Interviewer: The target is 8-oxo-dGTP diphosphatase from Ruminococcus: MMLSKNHKMVSGRLIKTDKSFADLKLSQKEKISDWLFEEYYSLFKSNGYKYSKDFDDEILSNVYAKIELAEIWLPYGELVKYYYSEKRHYEKRANKLSEL

The starting binder is a nanobody, numbered sequentially rather than by an antibody scheme: EVQLVESGGGVVQPGGSLRLSCAASGFTLSSYATYWYRQAAGIERELIASINRAGEAEYVKSVKGRFTISRDNSENTMYLQMNSLRAEDTGLYYCAKARPRPSREPTGPGSFVDYWGQGTLVTVSS

Predicted starting complex, target first:
């Protein structure tokens, strides 16, 4: 069986291996962004409403498990890039929410 | 040294039940997210259930409502209760531990996994 080097079989589906976050459906992007903030805020809240840099790997691991379980194909590195590009926004949102 | 040892696999008829165990040593199970994966012949491993540090469980759609992940922290053991088994559930079942620090250049499914068990075989035959 010949597969292009940009594709492989994952759970019976042919998936692009070079897929980017931008290639996702809007609904998938929104879902992943919501999951990232939910994990961020959960850890922020449990740590006395304070961010810790040590949370990042836990946030990413927990959200990536949700991505895999939802059968959304995205390379882990793409999730990492997206999270760090949005982290400042999550911090601002978390601080505003905790003031209410 | 870190080890994960799965057990409880076997042959079962459709509609039957099995309980898989994953005994962990070398680390505290509840300090990390942990997972069950399965692998059918010729297919890459598929994440089917996760339990995070807080004990919150998530499932892939095809097993939700039939499978239950749990852990017993006093025995340092994770479980997968599998009910209403179907032929498509046949495969090798692995438990897995999350990395404390995931690889920055992962290449696919399970890229955030630190350690795998050797697997336990589940066969659902009619």
């Amino acid at each position: 069986m010949m597969l292009s080097k940009n594709h492989k079989m994952v759970s019976g589906r042919l998936i692009k291996t070079d897929k980017s976050f931008a290639d996702l459906k809007l609904s998938q992007k929104e879902k992943i962004s919501d999951w990232l903030f939910e994990e961020y805020y959960s850890l922020f809240k449990s740590n006395g409403y304070k961010y810790s840099k040590d949370f990042d790997d836990e946030i990413l691991s927990n959200v990536y498990a949700k991505i895999e379980l939802a059968e959304i194909w995205l390379p882990y590195g793409e999730l990492v890039k997206y999270y760090y590009s949005e982290k400042r926004h999550y911090e601002k949102r978390a601080n505003k929410l905790s003031e209410l | 040294e870190v080890q994960l040892v799965e057990s409880g696999g076997g042959v079962v008829q459709p509609g039957g039940s099995l309980r898989l165990s994953c005994a962990a040593s070398g680390f505290t199970l509840s300090s990390y997210a942990t997972y069950w994966y399965r692998q059918a012949a010729g297919i890459e491993r598929e994440l089917i259930a996760s339990i995070n540090r807080a004990g919150e469980a998530e499932y892939v759609k095809s097993v939700k409502g039939r499978f239950t992940i749990s852990r017993d922290n006093s025995e340092n053991t994770m479980y997968l209760q599998m009910n209403s088994l179907r032929a498509e559930d046949t495969g090798l079942y692995y438990c897995a531990k999350a990395r404390p620090r995931p690889s920055r250049e992962p290449t696919g499914p399970g890229s955030f996994v630190d350690y795998w068990g050797q697997g336990t075989l589940v066969t659902v035959s009619s």

What does the site look like?

Designer: It is largely helical. All structures and binding effects here come from computational prediction, not laboratory measurement. In the binder's framework, L47 rests on target A65, E68 and L69, V60 meets target L69 and E71, and Y37 hydrogen-bonds to target E68. Salt bridges join binder R53, E58 and R101 to target E58, K66 and D57, respectively. In CDR3, P102 lies against target D57 and Y76, and F112 against target Y64, A65 and E68.

Interviewer: After the binder mutations P102I/F112R, does it bind more or less avidly?

Designer: Far less avidly, by prediction. No reliable pose emerges, so the new contacts are unknown. Putting a charge where F112 covers target Y64 and A65 is a plausible cause, but this trial cannot separate the two mutations. The starting design remains the parent sequence.

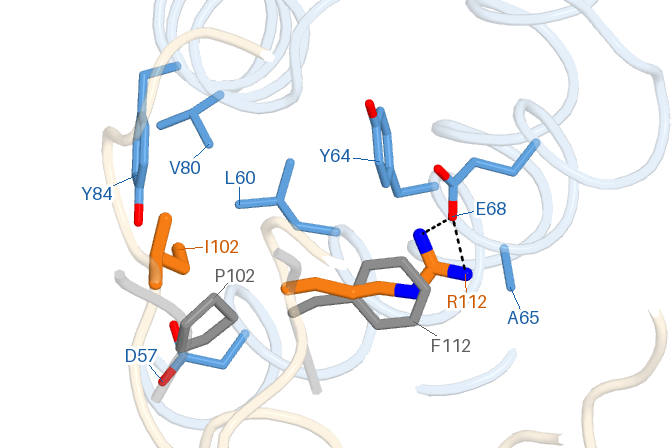
P102I/F112R near target D57, Y64, A65 and E68, with old side chains gray, new ones orange and target residues blue. Dashes in these pictures mark polar contacts in a single prediction; the discussion ignores those that don't recur across predictions.

Interviewer: I'm deciding whether to order Y35F/G108S. Does it bind better or worse than the parent sequence?

Designer: Neither; it is predicted to be about the same, so it is not kept. In CDR1, position 35 loses its hydroxyl and a faint contact with target S61. In CDR3, position 108 stops brushing target Y64 and W73. The pose shifts: binder G110 loses its backbone hydrogen bond to target E68, while binder F112 gains target S61 and Y76, perhaps compensating.

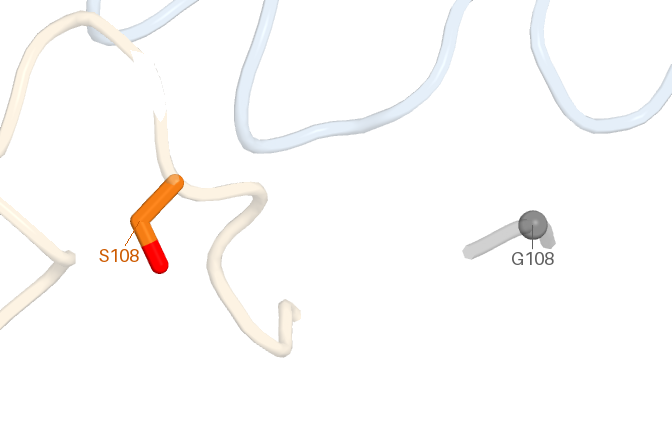
G108S, with the old binder laid onto the new pose.

Interviewer: Does Y59W enhance binding?

Designer: No, it reduces predicted binding and is dropped. Either ring at this CDR2 position only grazes target L69, so the contacts don't explain the loss.

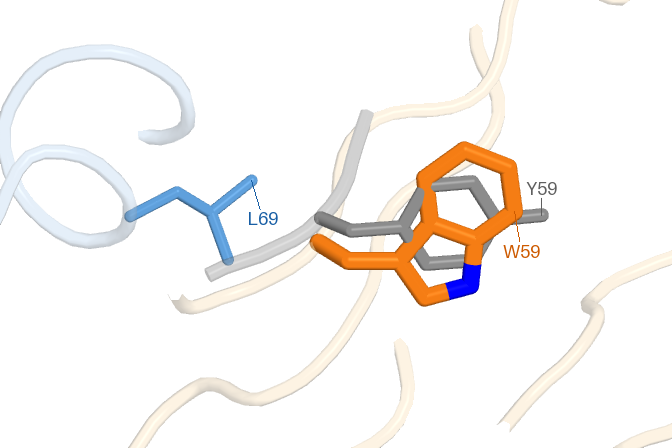
Y59W beside target L69.

Interviewer: True or false: Y59W/R101K would cost some binding.

Designer: True, modelled binding falls, and the parent sequence stands. Lysine keeps the positive charge in CDR3 but not the salt bridge to target D57. Since Y59W is harmful alone, the lysine need not be responsible.

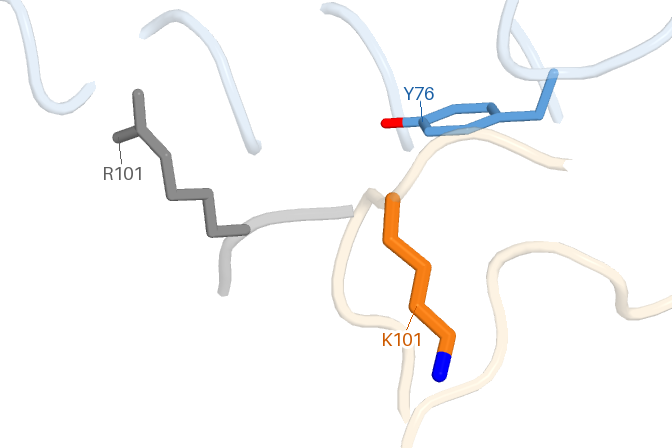
R101K with target Y76, the old binder laid onto the new pose.

Interviewer: After N52T/P106A, is binding more or less avid?

Designer: More avid, the prediction suggests, and this becomes the parent sequence. In CDR2, branched threonine settles against target N62, which asparagine hardly reached. In CDR3, alanine gives up proline's contact with target G77, but binder R104 gains a backbone hydrogen bond there, possibly because the loop is freer. Some contacts go, including binder E58's salt bridge to target K66. Neither mutation can take sole credit.

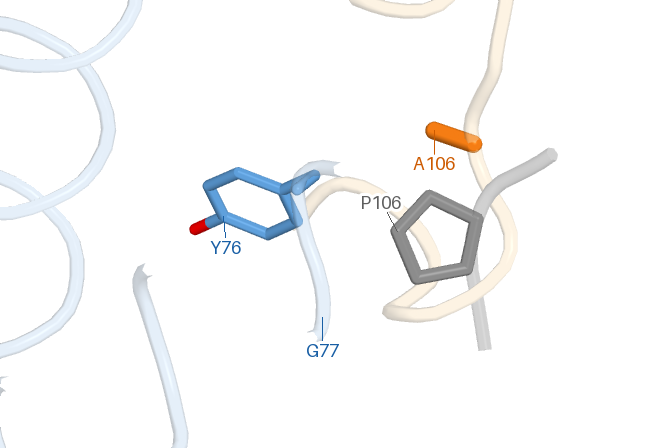
P106A near target Y76 and G77.

Interviewer: If I order Y32L, should I expect better or worse binding?

Designer: Neither; expect about the same. This CDR1 position has no stable target contact as tyrosine or leucine, which may be why. Y32 stays.

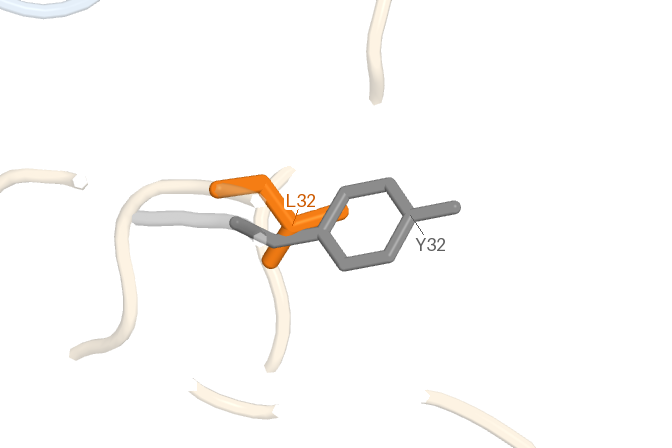
Y32L on the binder.

Interviewer: Does R101I/S103N enhance binding?

Designer: No, computed binding is unaltered, and the pair is left behind. Isoleucine cannot form arginine's salt bridge to target D57, and asparagine loses serine's slight contact with target Y76. That bridge seems dispensable, perhaps because water competes for both charges.

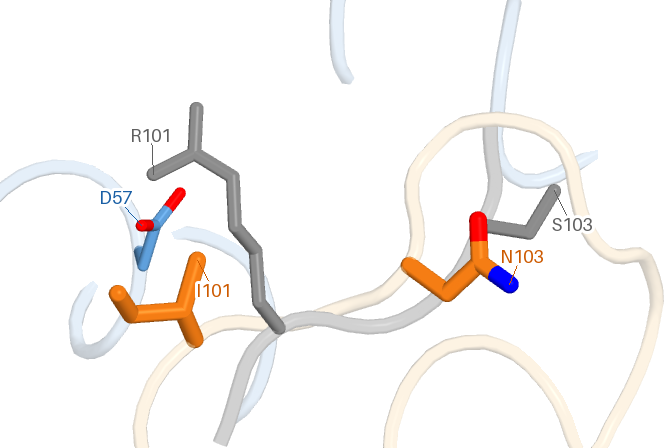
R101I/S103N near target D57.

Interviewer: True or false: E56R/Y59E would cost some binding.

Designer: True, binding is predicted to drop, so neither is kept. In CDR2, R56 turns a like-charge encounter with target E39 into a salt bridge, and binder E58 regains its bridge to target K66. Both look helpful, while position 59 still just skims target L69. The contacts don't explain the loss, though Y59W also suggests that the tyrosine matters.

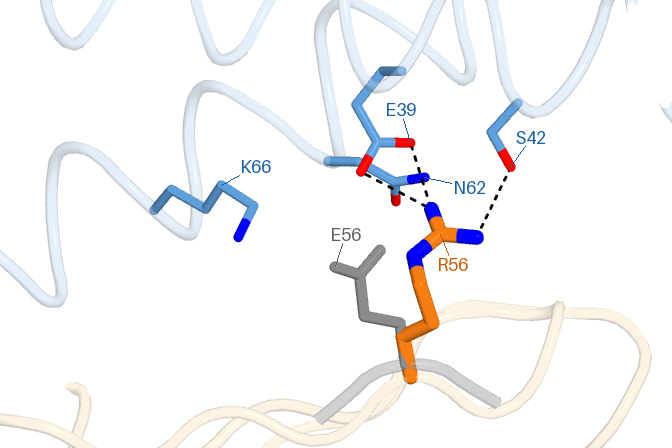
E56R among target E39, S42, N62 and K66.

Interviewer: With E56W/A106Y, does it bind more or less avidly?

Designer: Apparently neither; modelled binding looks unchanged. Tryptophan removes the negative charge near target E39 but finds no lasting partner. Tyrosine only brushes target Y64, P75 and Y76, where alanine brushed the last of these. The added bulk seems to buy little, and the parent sequence stays.

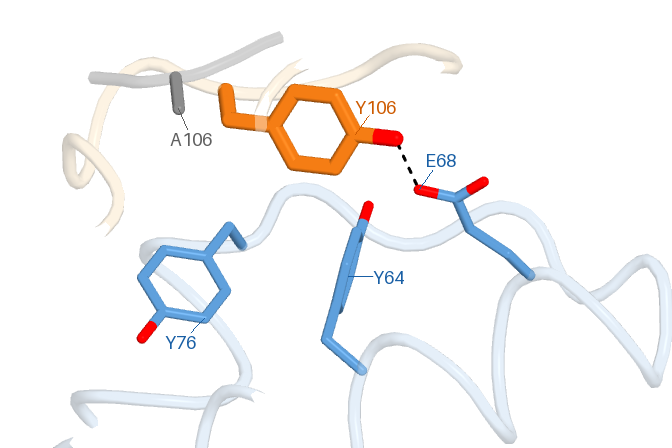
A106Y near target Y64, E68 and Y76.

Interviewer: I'm considering ordering P100L. Better or worse?

Designer: About the same in prediction, so P100 stays. Both side chains at this CDR3 position scarcely reach target D57. Binder Y37 recovers the hydrogen bond to target E68 that it has in the starting design, without evident benefit.

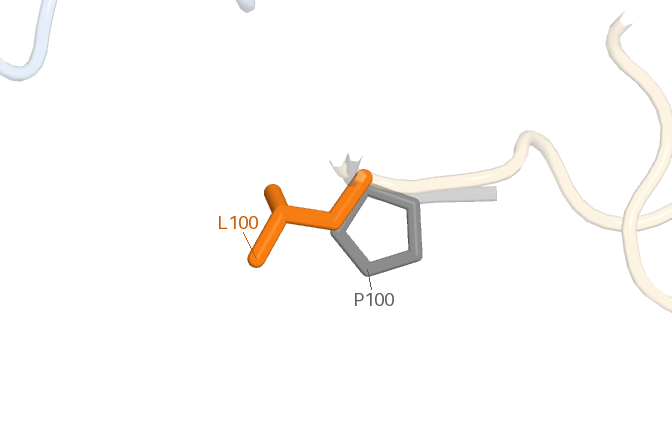
P100L on the binder.

Interviewer: Does F112L enhance binding?

Designer: Yes, it enhances predicted binding and joins the parent sequence. Just before the change, phenylalanine lies against target Y64 and Y76; leucine lies against target Y64 and A65. The position stays hydrophobic, and the smaller, branched side chain probably fits this helix surface better. As the only mutation, it earns the credit.

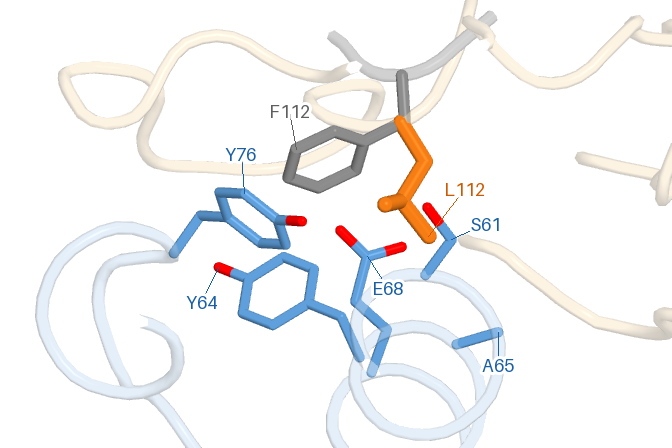
F112L among target S61, Y64, A65, E68 and Y76.

Interviewer: True or false: P102I/G108V would cost some binding.

Designer: False; computed binding is retained, though without a gain the pair is not adopted. I102 keeps proline's contact with target Y76 and adds target S61. V108 meets target K8, where glycine skimmed target Y64, E68 and W73. Tolerance of isoleucine here points toward F112R as the trouble in the first trial, although the background differs.

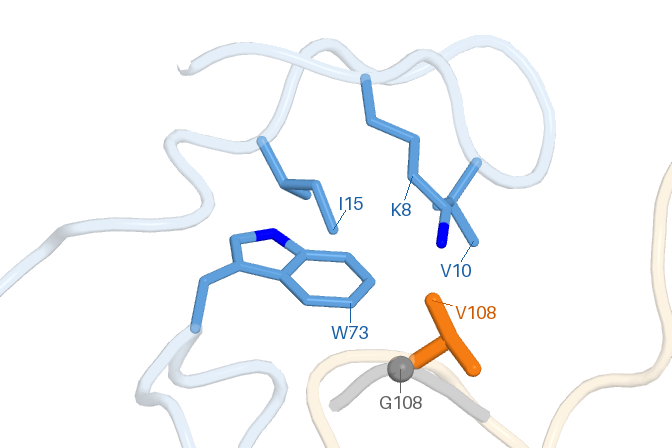
G108V near target K8, V10, I15 and W73.

Interviewer: After R101K/G110S, is binding more or less avid?

Designer: Neither, according to the prediction, so the parent sequence holds. Lysine rests against target D57 as arginine does, while serine loses glycine's faint contact with target E68. Binder R104's backbone bond to target G77 also disappears, suggesting it is not essential.

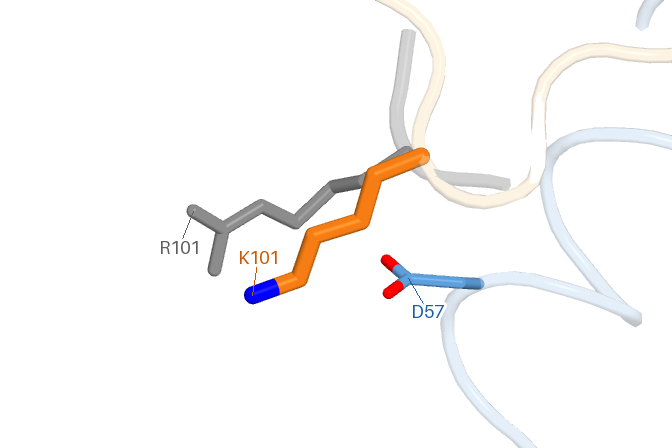
R101K beside target D57.

Interviewer: Suppose I order T107W/L112W. Is it better or worse than the parent sequence?

Designer: Worse; predicted binding drops, and the pair is discarded. In CDR3, W107 keeps threonine's contacts with target W73 and P75 and adds target K8, I15 and T17. W112 keeps target Y64 but exchanges target A65 for E68. Touching more residues need not mean fitting better. Excess bulk at 112 would agree with leucine beating phenylalanine, but either tryptophan could be responsible.

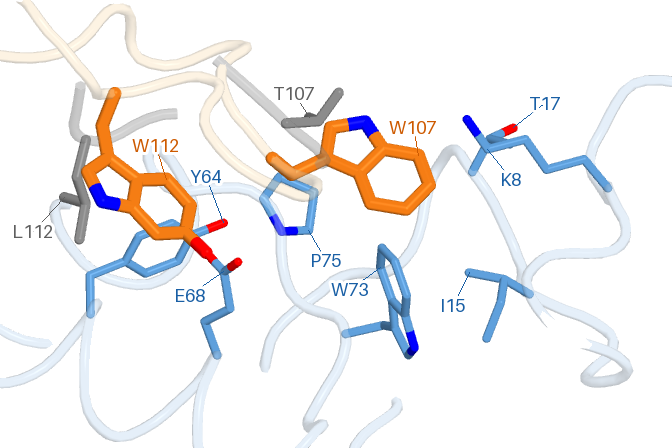
T107W/L112W with target K8, I15, T17, Y64, E68, W73 and P75.

Interviewer: Does A106L enhance binding?

Designer: No, modelled binding is unaltered, and A106 stays. Alanine's backbone now hydrogen-bonds to that of target Y76, whereas leucine only grazes that residue. Binder R104's bond to target G77 goes too. The contacts don't show why these losses are tolerated.

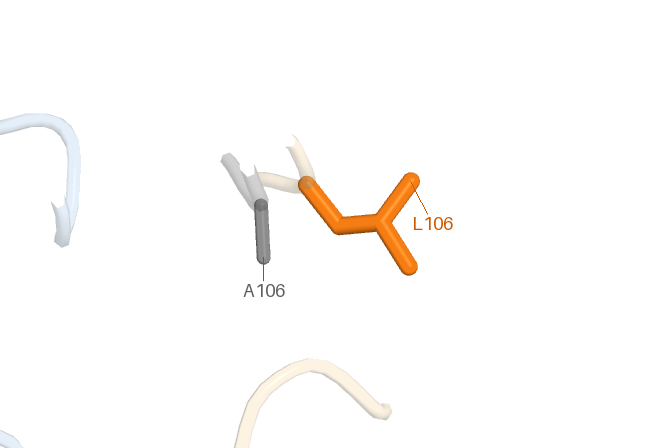
A106L on the binder.

Interviewer: True or false: Y35E/R53Y would cost some binding.

Designer: True, and the predicted loss is large, so both are rejected. The variant has no dependable pose. Tyrosine cannot reproduce R53's salt bridge from CDR2 to target E58, and glutamate puts a charge where Y35 brushed target A65. Both make the binder more negative against an acid-rich surface, a plausible cause, though their shares are unknown.

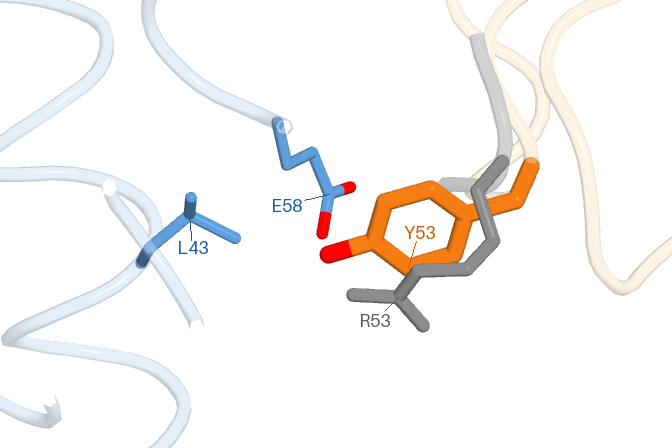
R53Y near target L43 and E58, with the variant laid onto the earlier design's pose.

Interviewer: After S50I, does it bind more or less avidly?

Designer: Apparently neither; predicted binding is level, so S50 remains. In CDR2, isoleucine presses against target A65 and L69, which serine hardly touches, and binder Y35 and Y37 gain packing too. The chemistry suits this nonpolar patch, so the contacts leave the lack of gain unexplained.

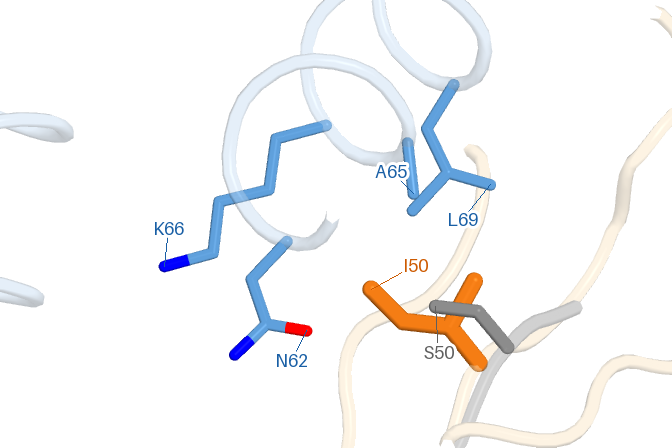
S50I among target N62, A65, K66 and L69.

Interviewer: Would ordering A106V/P109V get me a better or worse binder?

Designer: Neither; it is expected to bind about the same and is not carried forward. The CDR3 valines make no steady contact, giving up A106's backbone bond to target Y76 and P109's packing against target V10. New contacts from binder P102 to target S61 and binder R104 to target Y76 may offset that.

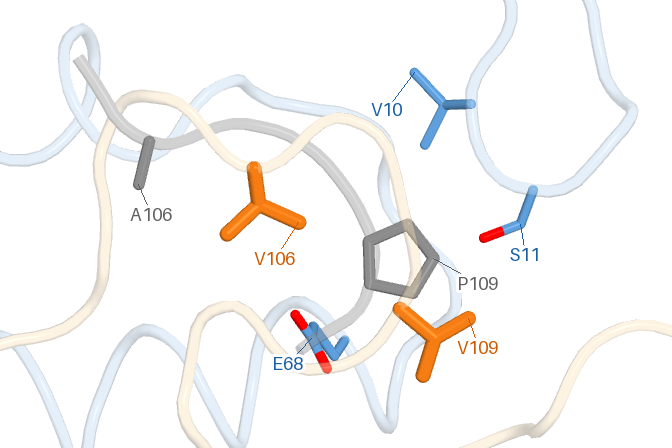
A106V/P109V with target V10, S11 and E68.

Interviewer: Does A33L/E58N enhance binding?

Designer: Yes, it enhances predicted binding, and both are kept. In CDR1, alanine only skims target N62, while the longer leucine packs against target S61. Binder N58 keeps glutamate's contact with target K66 without the charge. Elsewhere, binder P102 regains target D57 and binder L112 loses target A65. Filling space and shedding negative charge could both help; this trial isolates neither.

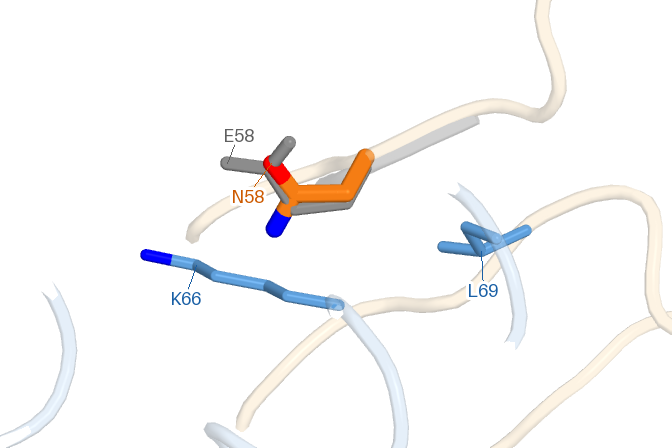
Binder E58N near target K66 and L69.

Interviewer: Which design comes out best overall?

Designer: The one carrying A33L/N52T/E58N/P106A/F112L. It is predicted to bind far better than the start, with a confidently modelled interface. Its sequence is: EVQLVESGGGVVQPGGSLRLSCAASGFTLSSYLTYWYRQAAGIERELIASITRAGEANYVKSVKGRFTISRDNSENTMYLQMNSLRAEDTGLYYCAKARPRPSREATGPGSLVDYWGQGTLVTVSS

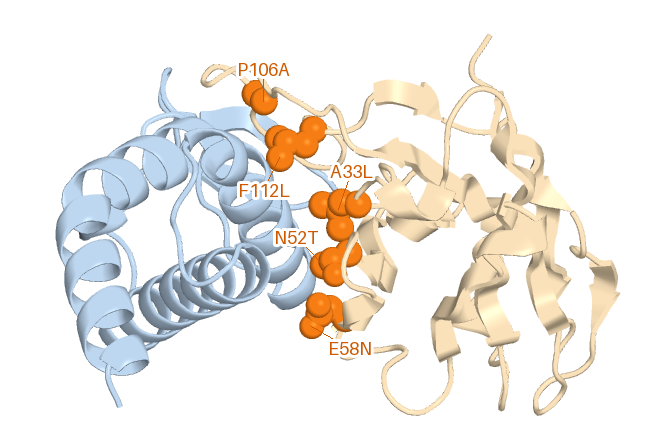
The whole final complex, with the target pale blue, the binder pale orange and side chains that differ from the start as orange spheres.

Interviewer: What does this target want from a binder?

Designer: The predictions favor moderately sized side chains packed along the target helix from S61 to L69. The clearest case is leucine at binder 112, which ends up against target Y64 and Y76. Binder L33 on target S61 and T52 on target N62 fit that picture, though their gains are shared with neutral N58 and small A106, respectively. In the framework, hydrophobic L47 and V60 cover target L69 and Y37 hydrogen-bonds to target E68, but no trial tests them.

The predictions also favor keeping binder Y59, despite its slight contact, and keeping Y35 together with R53, which pairs with target E58. Binder R101's salt bridge appears optional. They argue against arginine or tryptophan at 112 and against added negative charge facing the acidic surface, although that evidence comes from paired mutations. Extra bulk at binder 50 or 106 brings no predicted gain.